# Antibody Fv mutants against a DUF1778 domain-containing protein

Target, a DUF1778 domain-containing protein: MRTTKATLAVERLKTRTGNTRYAAVSMPGDLFYLTDRSSGTAEKLCAPLPPDEFVAFVNAIAPPAPRKASKLDVAFEEKIRNAKR

Starting Fv, numbered sequentially along its heavy (H:) and light (L:) chains: VH: EVQLVESGGGLVQPGGSLRLSCAASGFTLSKYAMNWVRQAPGKGLEWVGQIQKYSNFTTTHYAESVKGRFTISRDDSKNSLYLQMNSLKTEDTAVYYCARAPFNTFDGFDYWGQGTTVTVSS VL: DIVMTQTPLSLSVTPGQPASISCKSSQSLLDPLGVQSLNWVLQKPGQSPQRLIYEASKRDSGVPDRFSGSGSGTDFTLKISRVEAEDVGVYYCMQSFFWYTFGQGTKLEIK

Co-folded model of the target and the binder:
């Protein structure tokens, strides 16, 4: 299977949303658009876009939550708890 | 009710500039791919260009005949679409329509305005 | 660009008789999802264009059932089973597969 950054972006979208009906469609001139068949009809979600713009569009759909601060909060609370021992 | 109303047409000399407006009502303009289409006198329809907003960027695309001279923009607070036309040529003489592409973009334009006339003549 | 070619360019029809317009594209309009990205647009005298048919065969809202679209790939047809006076105007096919290109138009007149 030929892997492109457009294909990889869509596979990540499927994983984070649980929707396996997303697909990238290749067009002339190294362009892509995104489709979604989950509603029972094929929906075209963007115009044909160059690879970098396509990836940016796909990555903006249901983006992953930023959770890095909560790990720092836990580590900080453990340090405080251990110091009082 | 969906409506599209173009304005700003007029007589202009070759090399001049003109800005067209399209006021949209009955829908949120920024949620659709919006297009300009023109029709020269006694001739057929010619697509001019499209503007589409996505959550993190906006794209524009133009027919080759107008690329570099025309710029499509929008003002979401006024629910309005614009066409800035520069370096006008006599072959740009036409009725200009704004047209809405439906959400799922496999389909042609589902709503058209009434048009505004641009005449480029010395 | 995808070139759209209509035939005939002019058509004169007796009221109540059928009409047929052909549209050919320079490349297939069948997308990978199985959609035929071909539309028919009518411009009545003195009016702006209006969509009649989308996805080759689907009638737009309010379009009478005497209008039907058919075809696939590169060859498409618009048929009017019984032409009425209100049907006069110019009919355009338009591809929406890769941007937008119109055919030359077919002028329908009543004789």

All structures and outcomes here are model predictions, and none has been checked by experiment.

## H:T59L + L:L33N

H:T59 in CDR-H2 grazes target L49 and E53, while L:L33 in CDR-L1 rests against T35 and A42 (unprefixed residues are always the target's). Predicted binding is reduced, so the starting design remains the incumbent. The mutant cannot be placed reliably on the target. Polar asparagine may be a poor substitute for leucine's hydrophobic contact, but either mutation could be responsible.

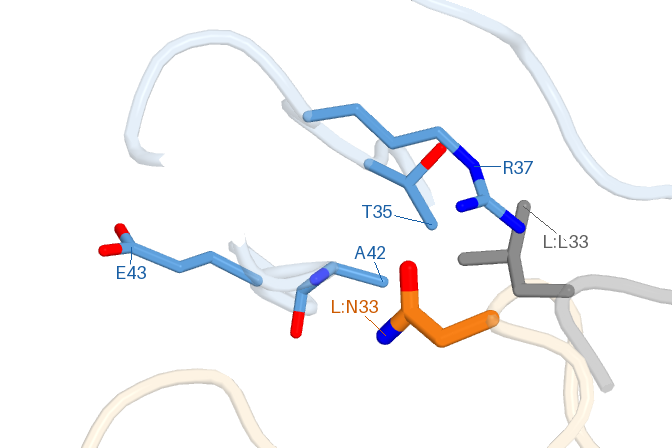
L:L33N overlaid on the earlier pose near T35, R37, A42 and E43, with the old side chain gray, the new one orange and target residues blue. In every panel, a dashed line is a polar contact in that particular model; the description keeps to bonds found in a majority of the models.

## H:N56K + H:T105G

H:N56 in CDR-H2 hydrogen-bonds to the A56 backbone and touches A60, and H:T105 in CDR-H3 lies against K44. The mutant is inferior by the score. Its pose is uncertain, though lysine may be too long to keep the hydrogen bond, and glycine has no side chain to offer K44.

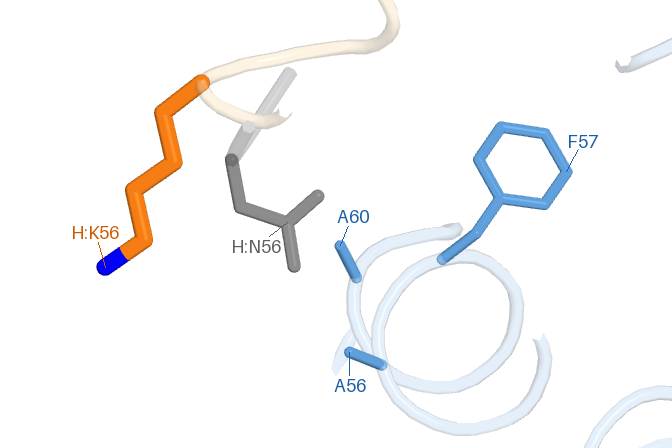
H:N56K overlaid on the earlier pose, with target A56, F57 and A60.

## H:N104Q + H:T105E

These CDR-H3 neighbours contact E43 and K44, respectively. The pair comes out behind in the prediction. Glutamate could in principle pair with K44 or be repelled by E43, but there is no dependable pose to explain the result.

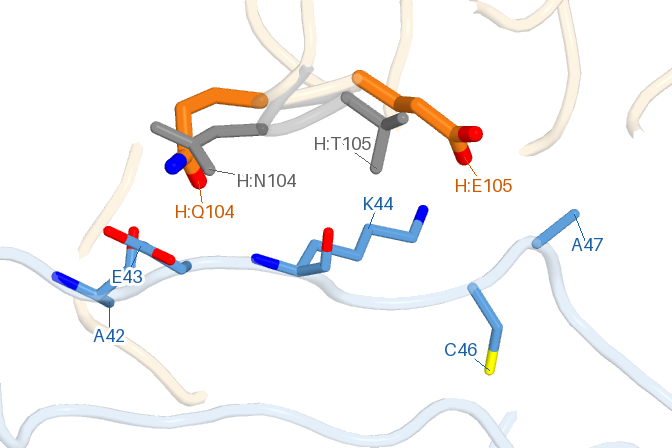
H:N104Q + H:T105E overlaid on the earlier pose, with A42, E43, K44, C46 and A47.

## H:N104R + L:F97R

H:N104 touches E43, and L:F97 in CDR-L3 sits against M27. The two arginines are predicted to diminish binding. The new contacts are unresolved. Any attraction to E43 may be outweighed by the added bulk, or by placing a charge beside hydrophobic M27.

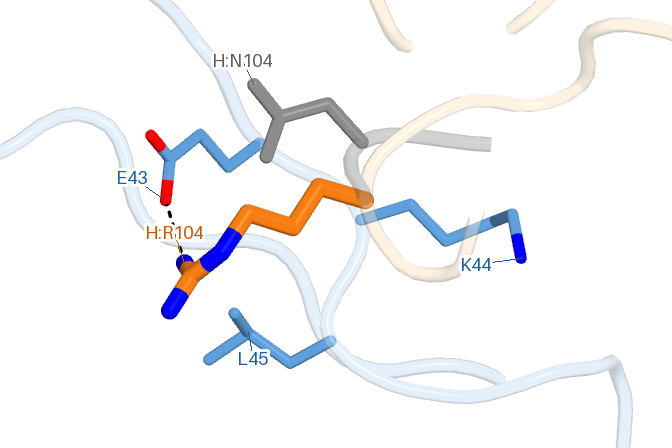
H:N104R beside E43, K44 and L45.

## H:S55Q + H:N104G

In the starting design, still the incumbent, H:S55 in CDR-H2 only brushes A60, and H:N104 touches E43. The modelled interface improves greatly, and this mutant becomes the incumbent.

The pose shifts. H:Q55 meets I61 and hydrogen-bonds to the A62 backbone, while H:G104 forms a backbone-to-backbone hydrogen bond with K44. H:Q52 gains a bond to the L45 backbone, H:Y54 trades C46 and its A47 backbone bond for L45 and I61, and H:N56 loses its bond to A56. Glycine plausibly lets the main chains approach while glutamine extends the reach of CDR-H2, but their contributions cannot be separated.

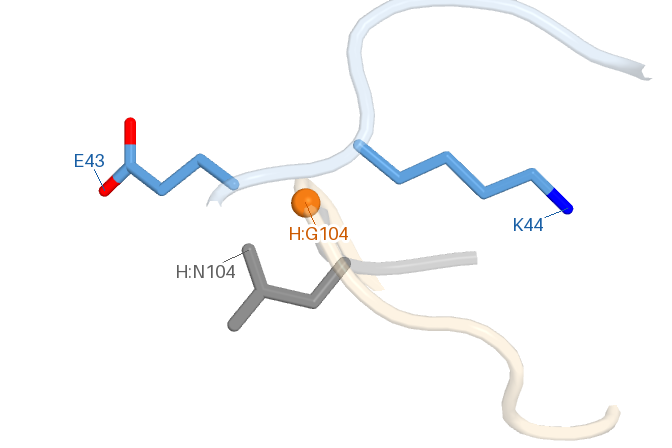
H:N104G near E43 and K44, with the old binder overlaid on the new pose.

## H:F57V

H:F57 in CDR-H2 leans on target A56, F57 and A60, in and around a helix. Predicted binding is improved, and the mutation is carried forward. Valine contacts target F57, A60 and I61. H:Y54 gains packing and a hydrogen bond with Y22, and H:N56 bonds to the A60 backbone, although H:Q55 loses its bond to A62. The smaller hydrophobic side chain probably lets the loop settle better against the helix.

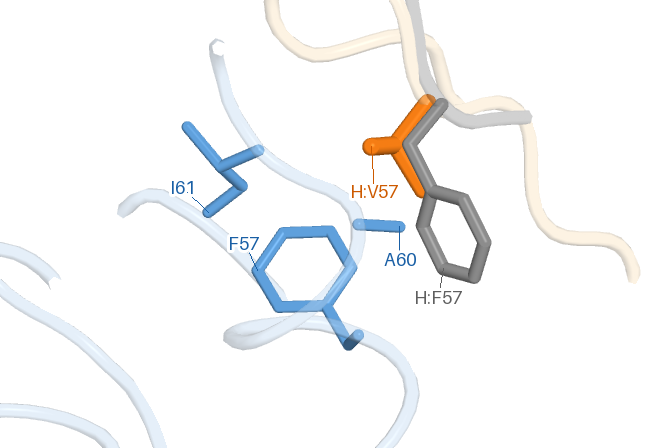
H:F57V near target F57, A60 and I61, with the old binder overlaid on the new pose.

## H:G104N + L:F97L

H:G104 makes the backbone hydrogen bond with K44, and L:F97 contacts M27. The mutant falls behind the incumbent in the prediction. The restored asparagine touches E43 but lacks the K44 bond, while leucine still reaches M27. The missing bond is a likely cause, though losing the aromatic ring may also matter.

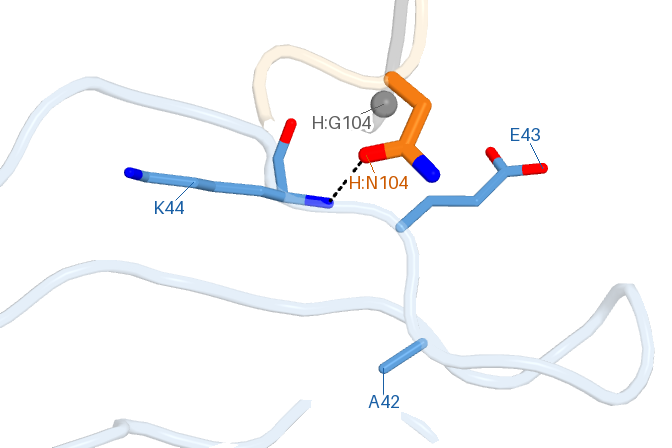
H:G104N beside A42, E43 and K44.

## H:T59V + H:F106H

H:T59 makes marginal contact with target F57, and H:F106 in CDR-H3 lies along K44. By the score, this mutant is inferior. Yet valine now packs against target F57, histidine keeps K44 and hydrogen-bonds to Y33, and H:Q52 picks up C46. These contacts do not explain the loss; the cost of partly burying a more polar ring is one possibility.

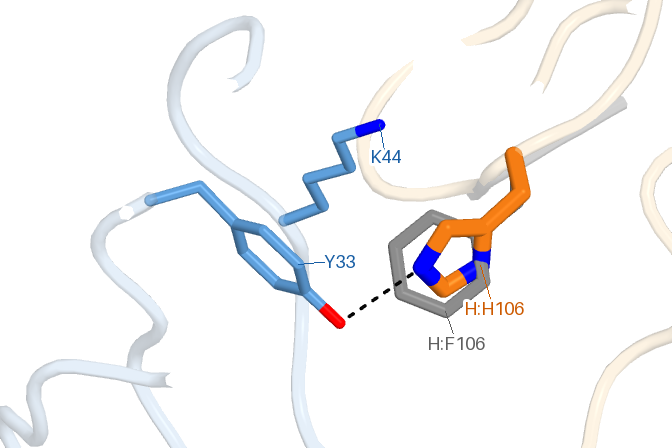
H:F106H beside Y33 and K44.

## H:G104P + L:D31L

H:G104 pairs with the K44 backbone, and L:D31 in CDR-L1 both touches and hydrogen-bonds to Y33, on a target strand. Predicted binding is sharply reduced. No trustworthy pose emerges, but chemistry suggests that both bonds are at risk: proline lacks a backbone NH and constrains the loop, and leucine's side chain cannot hydrogen-bond.

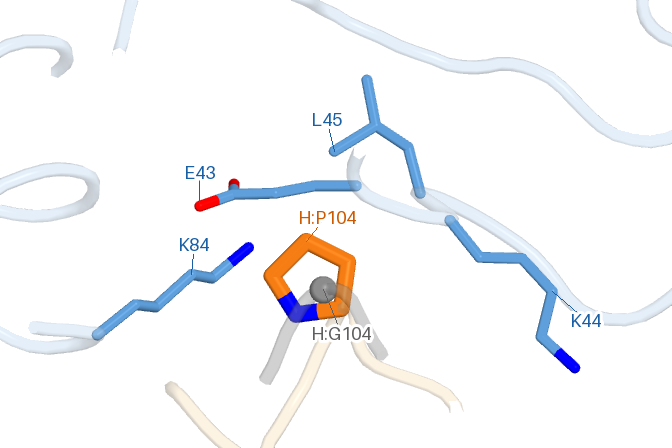
H:G104P with E43, K44, L45 and K84.

## H:Q52Y + L:W99L

H:Q52 in CDR-H2 hydrogen-bonds to the L45 backbone, and L:W99 in CDR-L3 rests on A47. Together the mutations are predicted to boost binding, giving a new incumbent.

Tyrosine lies against C46 and A47 and bonds to the A47 backbone, while leucine only skims A47. Framework residue H:H61 gains contact with A47, H:F103 with L45, and L:L33 with A42. Removing the bulky tryptophan may make room for tyrosine on this target loop, though neither mutation is tested alone.

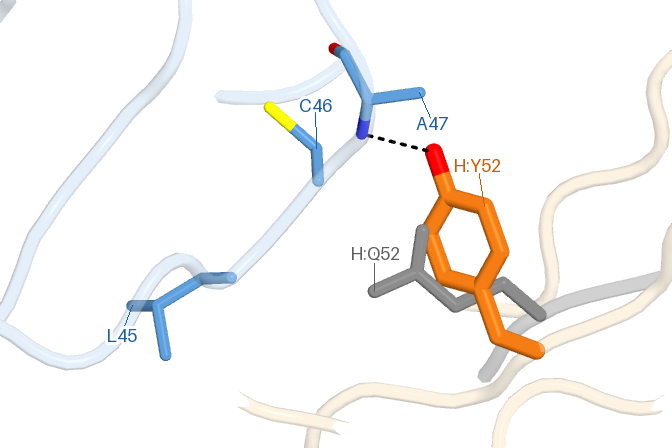
H:Q52Y beside L45, C46 and A47.

## H:Y52L + H:G104E

H:Y52 covers C46 and A47 and bonds to the A47 backbone, and H:G104 bonds to K44. The modelled interface deteriorates. Leucine retains only C46, while H:T59 gains contact with target F57. Glutamate preserves the K44 backbone bond, so that bond does not require glycine, but it brings a negative charge against E43. Repulsion and the lost A47 bond are both plausible causes.

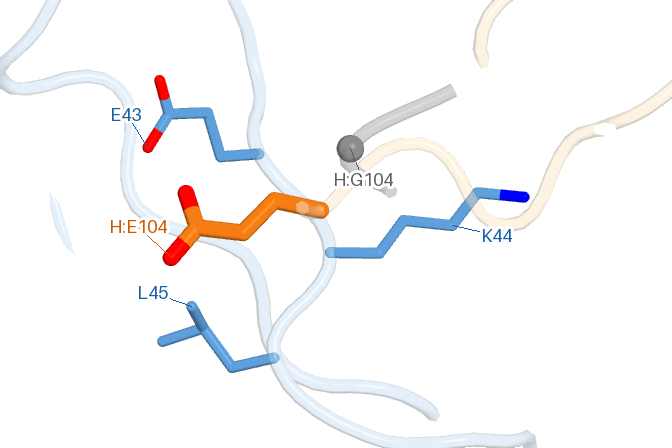
H:G104E beside E43, K44 and L45.

## H:F106H + L:L33A

H:F106 now spans K44, L45 and C46, and L:L33 touches Y33, A42 and K44. This mutant comes out far behind in the prediction. Histidine makes only glancing contact with Y33 and K44, and alanine with Y33. H:Y52 also loses its packing against A47, and L:D31 its salt bridge to K44. Shrinking both hydrophobic side chains around K44 probably loosens the whole patch.

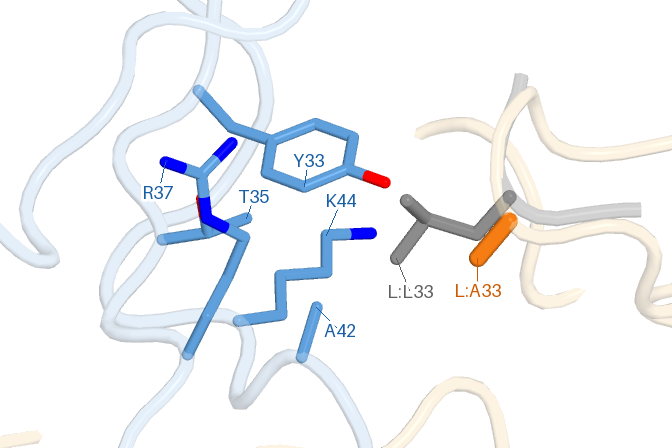
L:L33A with Y33, T35, R37, A42 and K44.

## H:F106I + L:D31E

H:F106 lies across K44 to C46, while L:D31 hydrogen-bonds to Y33 and forms a salt bridge with K44. Predicted binding is reduced. Glutamate keeps both polar interactions and packs against Y33, but isoleucine reaches only K44. Packing is also lost between H:Y52 and A47, and between L:L33 and K44. The reduced coverage at H:106 seems the likelier cause, though the longer acid may contribute.

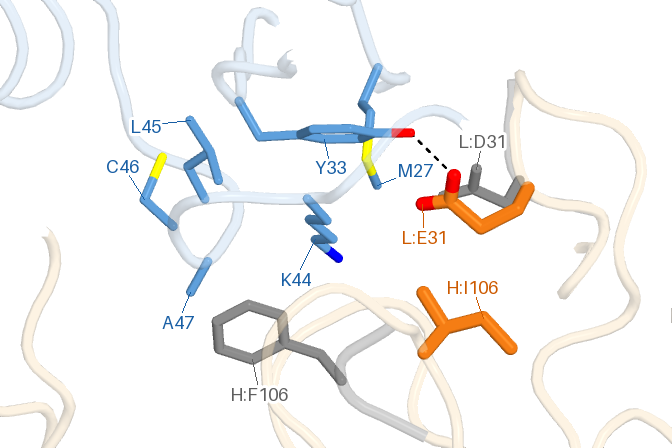
H:F106I + L:D31E with M27, Y33 and K44 to A47.

## H:Q55Y

H:Q55 sits just within reach of Y22, I61 and A62. Predicted binding is essentially unchanged, and the incumbent keeps its glutamine. Tyrosine makes fuller contact with I61 and A62, which suggests that extra packing here is worth little.

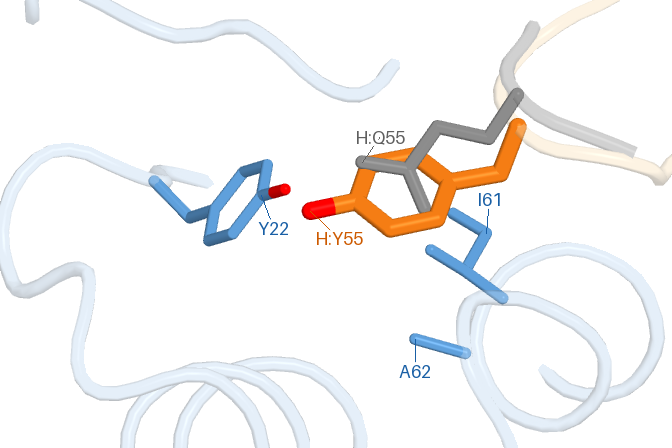
H:Q55Y beside Y22, I61 and A62.

## H:T59L + L:P32I

H:T59 lightly touches target F57, and L:P32 in CDR-L1 sits on strand residues V25 and M27. The mutant is inferior to the incumbent by the score. Leucine packs against target F57, but isoleucine keeps only V25. L:D31 loses its Y33 hydrogen bond, H:Y52 loses its A47 packing, and H:F106 exchanges C46 for Y33. Proline may hold CDR-L1 in a useful shape, although a penalty from H:T59L is also possible.

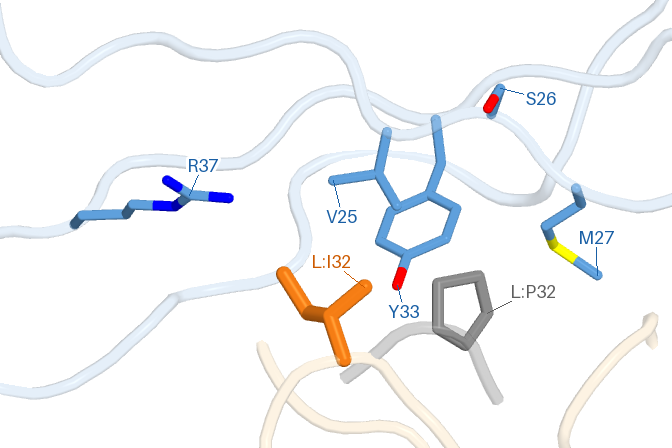
L:P32I with V25, S26, M27, Y33 and R37.

## H:Q52Y + H:S55Q + H:F57V + H:N104G + L:W99L

The last incumbent carries these mutations and is the best design overall. Its predicted binding is greatly improved over the start, and its interface is modelled with confidence.

Final sequence: VH: EVQLVESGGGLVQPGGSLRLSCAASGFTLSKYAMNWVRQAPGKGLEWVGQIYKYQNVTTTHYAESVKGRFTISRDDSKNSLYLQMNSLKTEDTAVYYCARAPFGTFDGFDYWGQGTTVTVSS VL: DIVMTQTPLSLSVTPGQPASISCKSSQSLLDPLGVQSLNWVLQKPGQSPQRLIYEASKRDSGVPDRFSGSGSGTDFTLKISRVEAEDVGVYYCMQSFFLYTFGQGTKLEIK

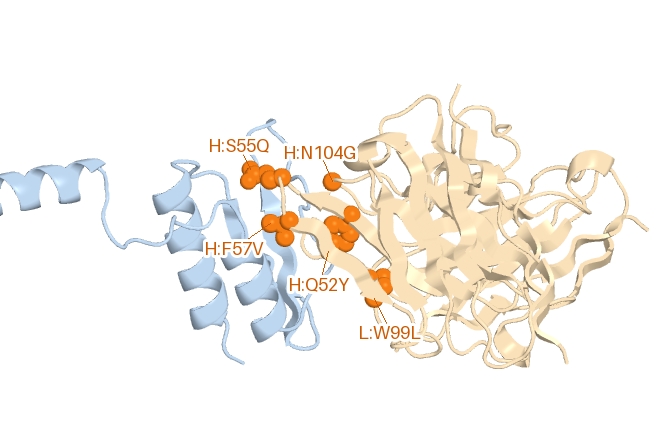
The final complex, with the target pale blue, the binder pale orange and side chains that differ from the start as orange spheres.

## What the predictions favor on this target

The predictions favor a binder that grips the target loop from K44 to A47 through backbone hydrogen bonds and aromatic packing. Glycine at H:104 pairs with the K44 backbone, and tyrosine at H:52, accompanied by leucine at L:99, bonds to A47. Phenylalanines at H:103 and H:106 cover the stretch from K44 to C46.

At the helix, valine is preferred to phenylalanine at H:57, with H:Y54 linking Y22 to L45, target F57 and I61. H:55 accepts glutamine or tyrosine. On the light chain, the favored arrangement is an acid at L:31 for Y33 and K44, followed by proline and leucine, with L:F97 against M27 and P28 and L:F98 against target L31 and P48.

The cautions come from paired mutations and are therefore tentative. The predictions disfavor replacing glycine at H:104, the aromatic rings at H:52, H:106 or L:97, or any of L:31 to L:33. Mutants with a hydrophobic replacement at H:59 also fall behind, even when it adds contact with the target.